# Tuning a minibinder against a TPR repeat protein

The target is a tetratricopeptide TPR_2 repeat protein from Nostocales, possibly one domain of it: MEHFPDIERGCQVSEQGTKLQPQLADTWLRHSQVLILARKHREALEALKKAWELLADCGYLQSVPAAFWLGESYRVLKNAKASKRWWEVAAQGCQELRLFNPAMADYWLGRVDVSLGG

The starting binder has 77 residues: MESAREILERFKEKLKNSDDKEKVGDEFIDAVKKLEASNPSEVAFLWDIIVDDAYRNGSEESKLLLALFALLSAASQ

Computed backbone of the complex, before any changes:
Amino acid sequence: MEHFPDIERGCQVSEQGTKLQPQLADTWLRHSQVLILARKHREALEALKKAWELLADCGYLQSVPAAFWLGESYRVLKNAKASKRWWEVAAQGCQELRLFNPAMADYWLGRVDVSLGG
Amino acid sequence: MESAREILERFKEKLKNSDDKEKVGDEFIDAVKKLEASNPSEVAFLWDIIVDDAYRNGSEESKLLLALFALLSAASQ
């Protein structure tokens, strides 16, 4: 009987994705999200920075969640100034995202609003 | 057409109620593939809310669905 992957196995799989396709922002974003679930926020921050670098002129479906998780990672690592800045970037990105998926934009704006006020 | 939120809620309920989690997993994979064919941006949204539900709410069902989704993405390469 095959075992369903746990979160540590998930980190290994997502890391392999970054090795197979290191130029795709999505592999780094997904890796960062799995690392966040494993509570590896410093490593997640580095993967998020790489994802953001690769999104520089494209990728608005990915840039909003990337900015949101940058904000959350900085919050956990106790850098409130960077955290606030990145959540504001996520909120700004929702303007473009709304043109393609209004429900997704509303979702992320709601999360950002709670994060900034909470 | 079923939204990302509706898919997540449906499959969380199915996982809670099922004696055959592998069958539910297969059904989820099929739902993701169907959604990708009709609305790729909604697939991105589905991934995001599964991650966030697992993170913010600690949902064990969302953790399982995320693992399956990740395997589907790897197999598609």

The site is mostly helical. The binder's third helix lies against target residues including Leu37, Trp69 and Tyr107, with charged Arg30, Glu72 and Arg111 nearby. Its fourth helix meets target Phe4 and Pro5.

All structures and binding outcomes here are computational estimates, not measurements. Each design makes swaps in the parent sequence, the best binder so far, and they carry forward only if predicted binding improves.

## Design 1: What do valine 51 to leucine, tyrosine 55 to phenylalanine and alanine 67 to serine do?

Result: Predicted binding is reduced. On helix 3, Leu51 adds contact with target Ile36, but Phe55 lacks the hydroxyl that hydrogen-bonds to target Glu72 and also loses target Leu37 and Trp69. Ser67 still touches target Pro5. Losing the tyrosine is a plausible cause, though the swaps cannot be separated.

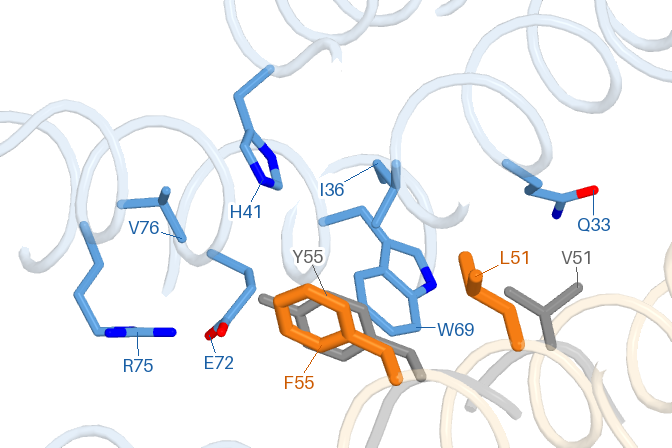
Tyrosine 55 to phenylalanine and valine 51 to leucine near target Ile36, Trp69 and Glu72, with old side chains gray, new ones orange and target residues blue. Here and below, any dashes link polar atoms that lie close in one sampled model; the text counts only contacts that most of the models share.

## Design 2: What about arginine 56 to isoleucine, leucine 71 to tyrosine and glutamine 77 to arginine?

Result: Predicted affinity falls sharply. At the binder's tip, Arg77 gives up a hydrogen bond to target Gln21 and approaches target Arg30, where like charges may repel. Tyr71 shifts from target Pro5 to Val13, while Ile56 stays against target Arg111.

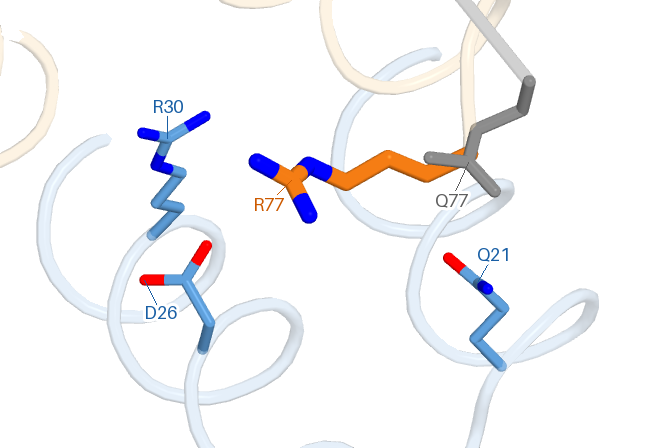
Glutamine 77 to arginine, with target Gln21, Asp26 and Arg30.

## Design 3: How does alanine 70 to threonine fare?

Result: Predicted binding is essentially unchanged. The larger threonine reaches from helix 4 to target Val13, while binder Asp48 loses its hydrogen bond to target Trp108. An added contact need not bring a net gain.

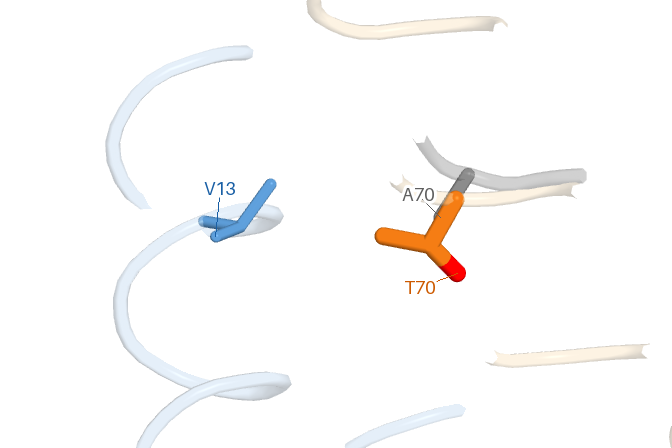
Alanine 70 to threonine beside target Val13.

## Design 4: What follows from serine 41 to phenylalanine and tyrosine 55 to phenylalanine?

Result: Predicted affinity falls. Both helix 3 swaps remove a hydroxyl, costing position 41 its hydrogen bond to target Asn101 and position 55 its bond to target Glu72. Both rings touch the target, but that apparently does not compensate.

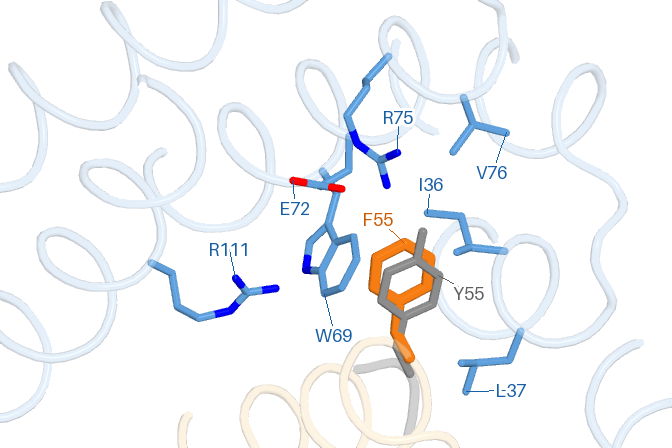
Tyrosine 55 to phenylalanine among target Ile36, Trp69 and Glu72.

## Design 5: What do aspartate 52 to threonine and leucine 66 to phenylalanine do?

Result: Predicted binding is greatly reduced. On helix 3, neutral Thr52 keeps aspartate's hydrogen bond to target Tyr107 but loses the salt bridge to target Arg111 and contact with target Trp69. Phe66 gains packing against target Val34 and Leu37. The missing charge pair may explain the drop, though the bulky ring could contribute.

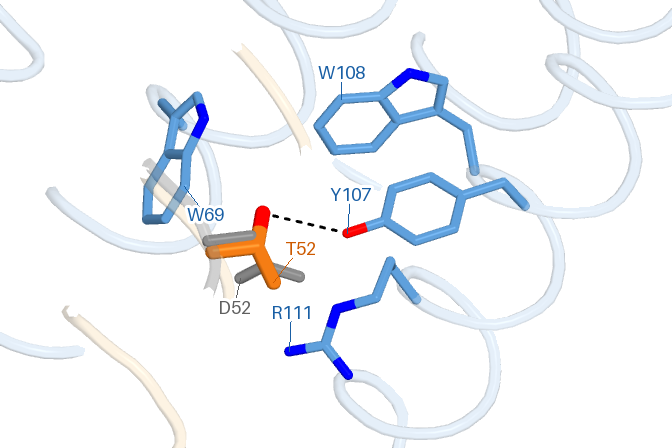
Aspartate 52 to threonine, with target Trp69, Tyr107 and Arg111.

## Design 6: How do glutamate 42 to glycine and tyrosine 55 to asparagine fare?

Result: Predicted affinity falls steeply. The small Asn55 hydrogen-bonds to target Arg39 but leaves target Ile36, Leu37 and Glu72. Gly42 loses a hydrogen bond to target Asn101, and its flexibility may also loosen helix 3.

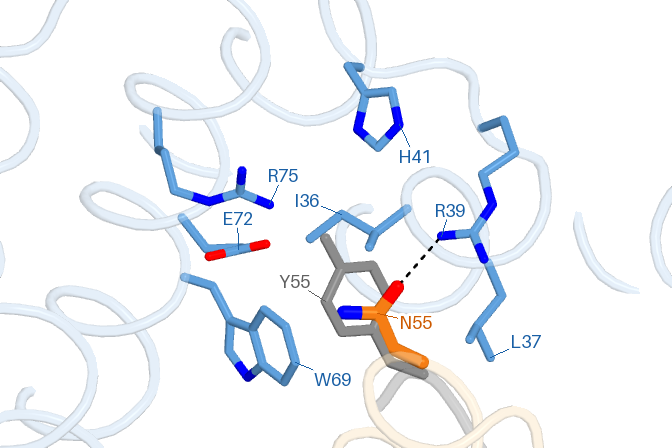
Tyrosine 55 to asparagine near target Arg39, Trp69 and Glu72.

## Design 7: What about arginine 56 to glutamate and leucine 71 to glutamate?

Result: Predicted binding stays about the same. Glu56 replaces a like-charge pairing with a salt bridge to target Arg111, and Glu71 bridges to target Arg9 while still touching target Pro5. The cost of pulling water away from these charges may offset their attraction.

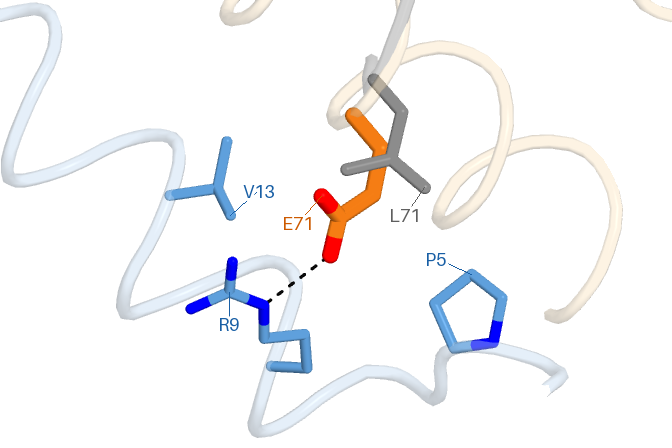
Leucine 71 to glutamate, with target Pro5, Arg9 and Val13.

## Design 8: What follows from tryptophan 47 to isoleucine and tyrosine 55 to arginine?

Result: Predicted binding is greatly reduced. In the parent sequence, Trp47 rests against target Arg30 and hydrogen-bonds to target Gln33. With both aromatics gone from helix 3, the binder cannot be placed reliably, so its new contacts are unknown. One or both rings probably anchor it.

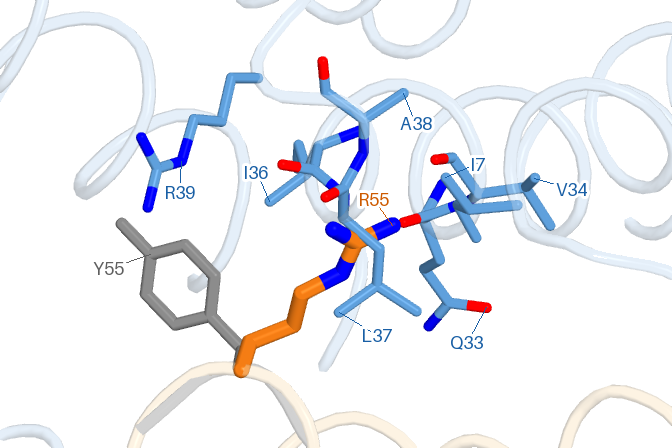
Tyrosine 55 to arginine, overlaid on the parent sequence's pose, near target Ile36, Leu37 and Arg39.

## Design 9: What do alanine 44 to aspartate and leucine 64 to glutamine do?

Result: Predicted binding is improved, and both swaps join the parent sequence. Where alanine makes no lasting contact, Asp44 on helix 3 forms a salt bridge with target Arg30, despite nearby target Asp26. On helix 4, Gln64 settles against target Phe4, which leucine only grazes. Either swap could supply the gain.

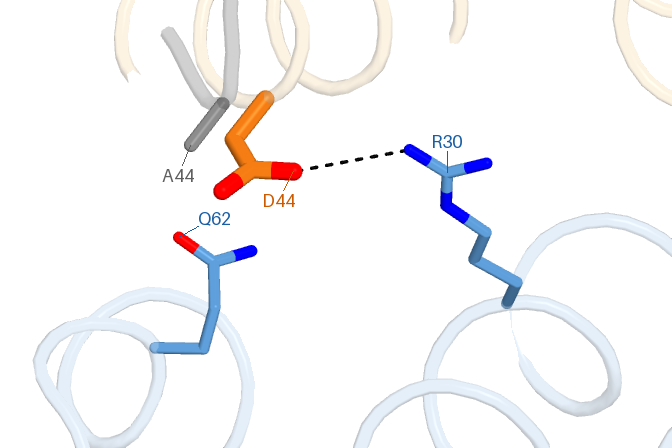
Alanine 44 to aspartate, with target Arg30 and Gln62.

## Design 10: How do tyrosine 55 to phenylalanine, alanine 67 to isoleucine and leucine 68 to phenylalanine fare?

Result: Predicted affinity falls sharply. Phe55 keeps its packing but cannot hydrogen-bond to target Glu72. Ile67 loses target Pro5, Phe68 loses target Phe4 and Pro5, and binder Leu15, Gln64 and Leu71 also let go of that loop. Added bulk on helix 4 may compound the missing hydroxyl.

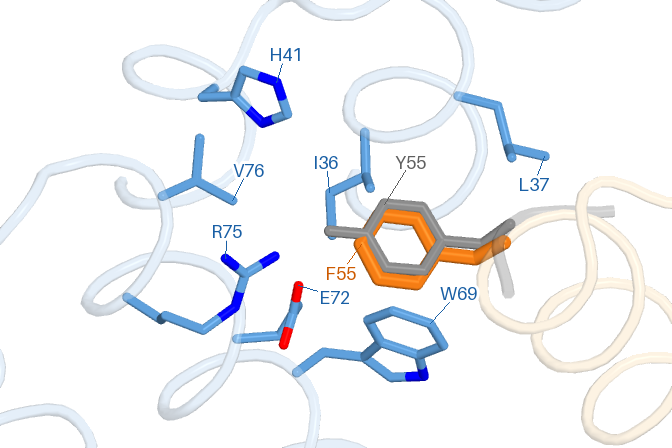
Tyrosine 55 to phenylalanine beside target Ile36, Leu37 and Glu72.

## Design 11: What about alanine 67 to leucine and leucine 68 to methionine?

Result: There is little change in predicted binding. Leu67 extends to target Ile7, while Met68 keeps target Phe4 but loses Pro5. This face of helix 4 seems to tolerate some reshaping, with gains and losses perhaps canceling.

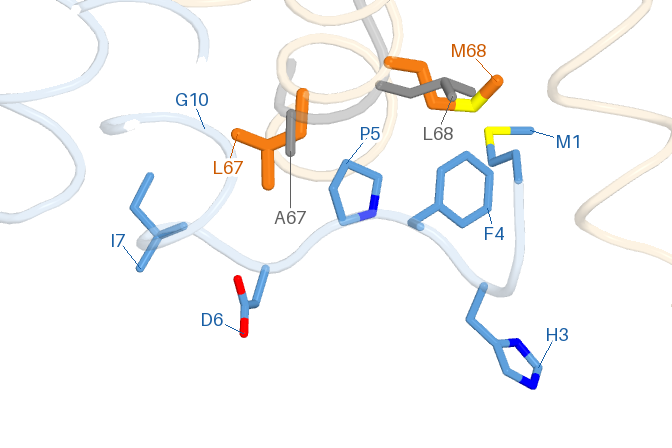
Alanine 67 to leucine and leucine 68 to methionine along target Phe4, Pro5 and Ile7.

## Design 12: What does arginine 56 to glutamate do alone?

Result: Predicted binding is effectively unchanged. Glu56 again forms a salt bridge with target Arg111, and other contacts hold steady. Charge seems to matter little at this helix 3 position, perhaps because water screens it.

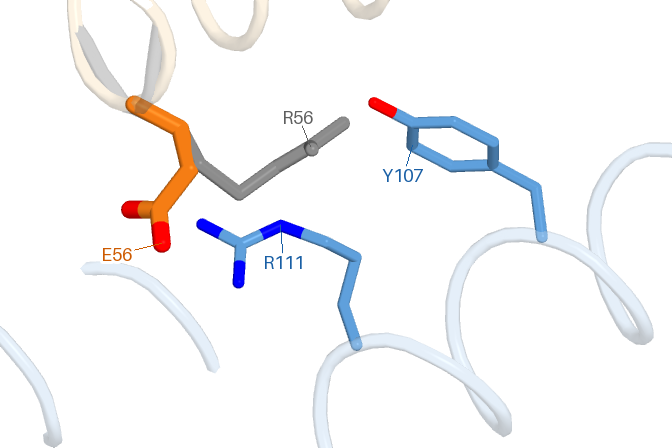
Arginine 56 to glutamate, with target Tyr107 and Arg111.

## Design 13: What follows from glutamate 22 to arginine and glutamine 64 to glutamate?

Result: Predicted binding is reduced. Arg22 on helix 2 loses glutamate's faint contact with target Met1 and His3. Glu64 only brushes target Phe4, possibly because a negative charge suits that ring less than a neutral amide does. Binder Trp47, Val51 and Leu66 also lose some packing.

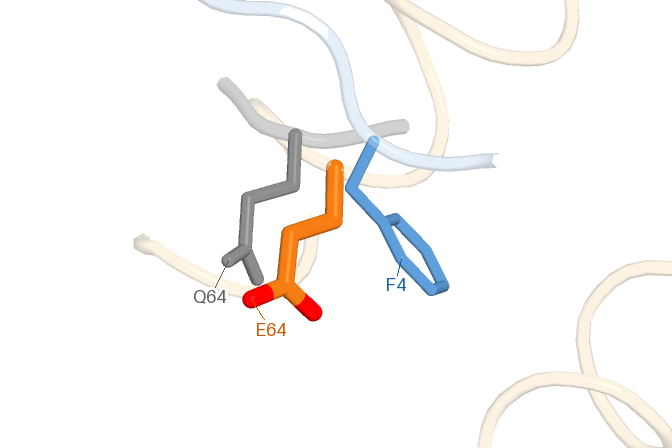
Glutamine 64 to glutamate beside target Phe4.

## Design 14: How do aspartate 44 to alanine, aspartate 48 to tryptophan and serine 73 to arginine fare?

Result: Predicted affinity falls. Trp48 adds contacts with target Leu29, Gln33, Gln62 and Trp69. However, target Arg30 loses its salt bridge from position 44 and its hydrogen bond from position 73, and now faces the binder's positive Arg73. Poorer charge matching may outweigh the extra packing.

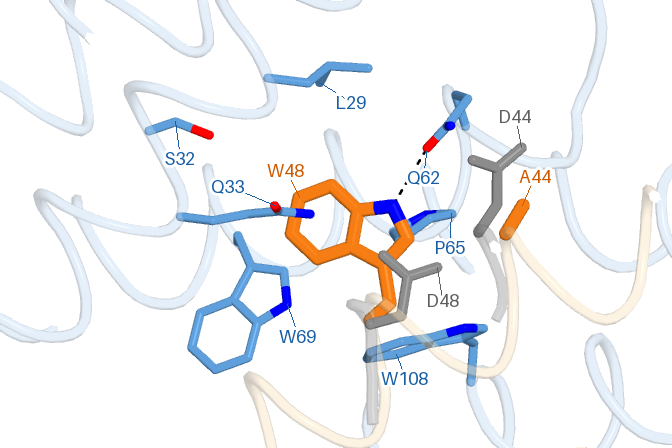
Aspartate 48 to tryptophan and aspartate 44 to alanine near target Gln33, Gln62 and Trp69.

## Design 15: What do tyrosine 55 to methionine and arginine 56 to leucine do?

Result: Predicted binding is greatly reduced. The modelled placement is too uncertain to read contacts from. Methionine offers neither tyrosine's ring nor its hydroxyl, and position 56 tolerates glutamate, so the tyrosine swap is the likelier cause.

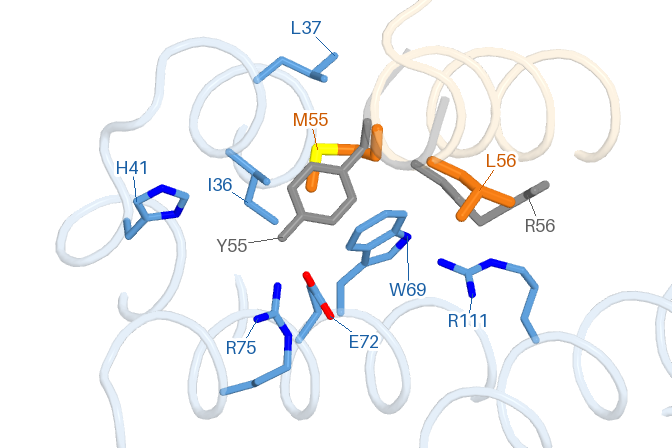
Tyrosine 55 to methionine and arginine 56 to leucine, with target Trp69, Glu72 and Arg111.

## Design 16: How does glycine 58 to aspartate fare?

Result: Predicted affinity rises, and Asp58 enters the parent sequence. In the loop after helix 3, glycine has no stable target partner, whereas aspartate forms a salt bridge with target Arg39. This lone swap earns the credit, plausibly through that bridge, though binder Arg5 and Asp52 also gain contact with target Tyr107 and Trp69, respectively.

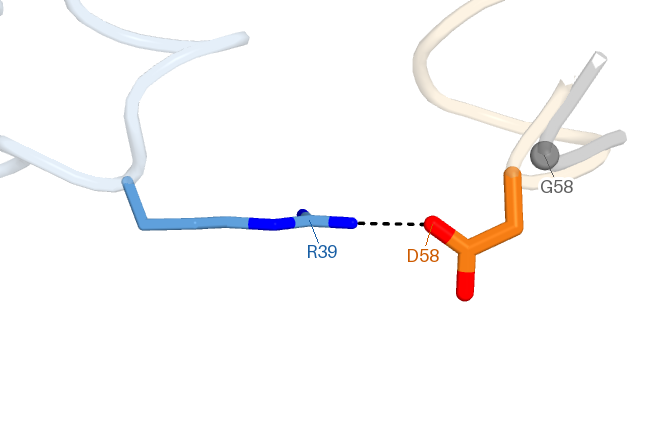
Glycine 58 to aspartate beside target Arg39.

## Design 17: What about aspartate 48 to asparagine, alanine 67 to valine and serine 73 to leucine?

Result: Predicted binding is improved, and all three swaps are kept. Asn48 stays against target Trp108, adding a hydrogen bond to target Gln33 and contact with target Pro65. Val67 reaches target Ile7. Leu73 trades serine's hydrogen bond with target Arg30 for packing against it, while binder Asp44 loses its salt bridge. A closer fit may outweigh those losses, but no swap is isolated.

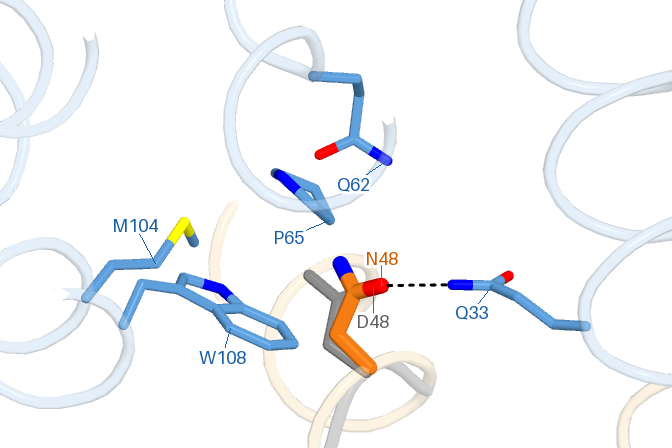
Aspartate 48 to asparagine among target Gln33, Pro65 and Trp108.

## The resulting binder

Design 17 is the best overall, with a confidently modelled interface and predicted binding greatly improved over the start. It carries Asp44, Asn48, Asp58, Gln64, Val67 and Leu73.

Its sequence is: MESAREILERFKEKLKNSDDKEKVGDEFIDAVKKLEASNPSEVDFLWNIIVDDAYRNDSEESKQLLVLFALLLAASQ

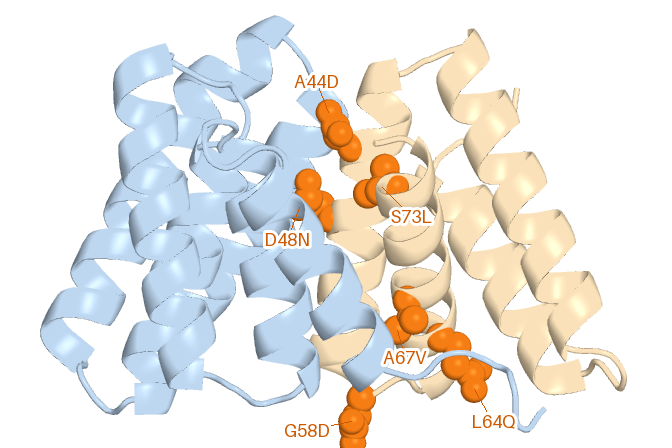
The final complex, with the target pale blue, the binder pale orange and side chains that differ from the start as orange spheres.

## What this target wants

The predictions favor a helix 3 that combines packing with polar bonds. Tyr55 sets its ring against target Ile36, Leu37 and Trp69 and its hydroxyl toward target Glu72. Every design replacing it fares worse, although each includes other swaps. On thinner evidence, they favor aromatic Trp47 by target Arg30 and acidic Asp52 by target Arg111.

Along helix 4, they favor neutral Gln64 and aliphatic Val67 and Leu68 against target residues 4 to 7. Leu73 by target Arg30 and, on helix 3, the small amide Asn48 by target Gln33 also appear suitable, all judged from combined swaps.

An acid at loop position 58 is favored, and possibly one at 44, though neither salt bridge is among the final model's steady contacts. New salt bridges from positions 56 and 71 bring no clear predicted gain.

The predictions disfavor designs that remove Tyr55 or Asp52, put arginine near target Arg30, or loosen the hold on target Phe4 and Pro5.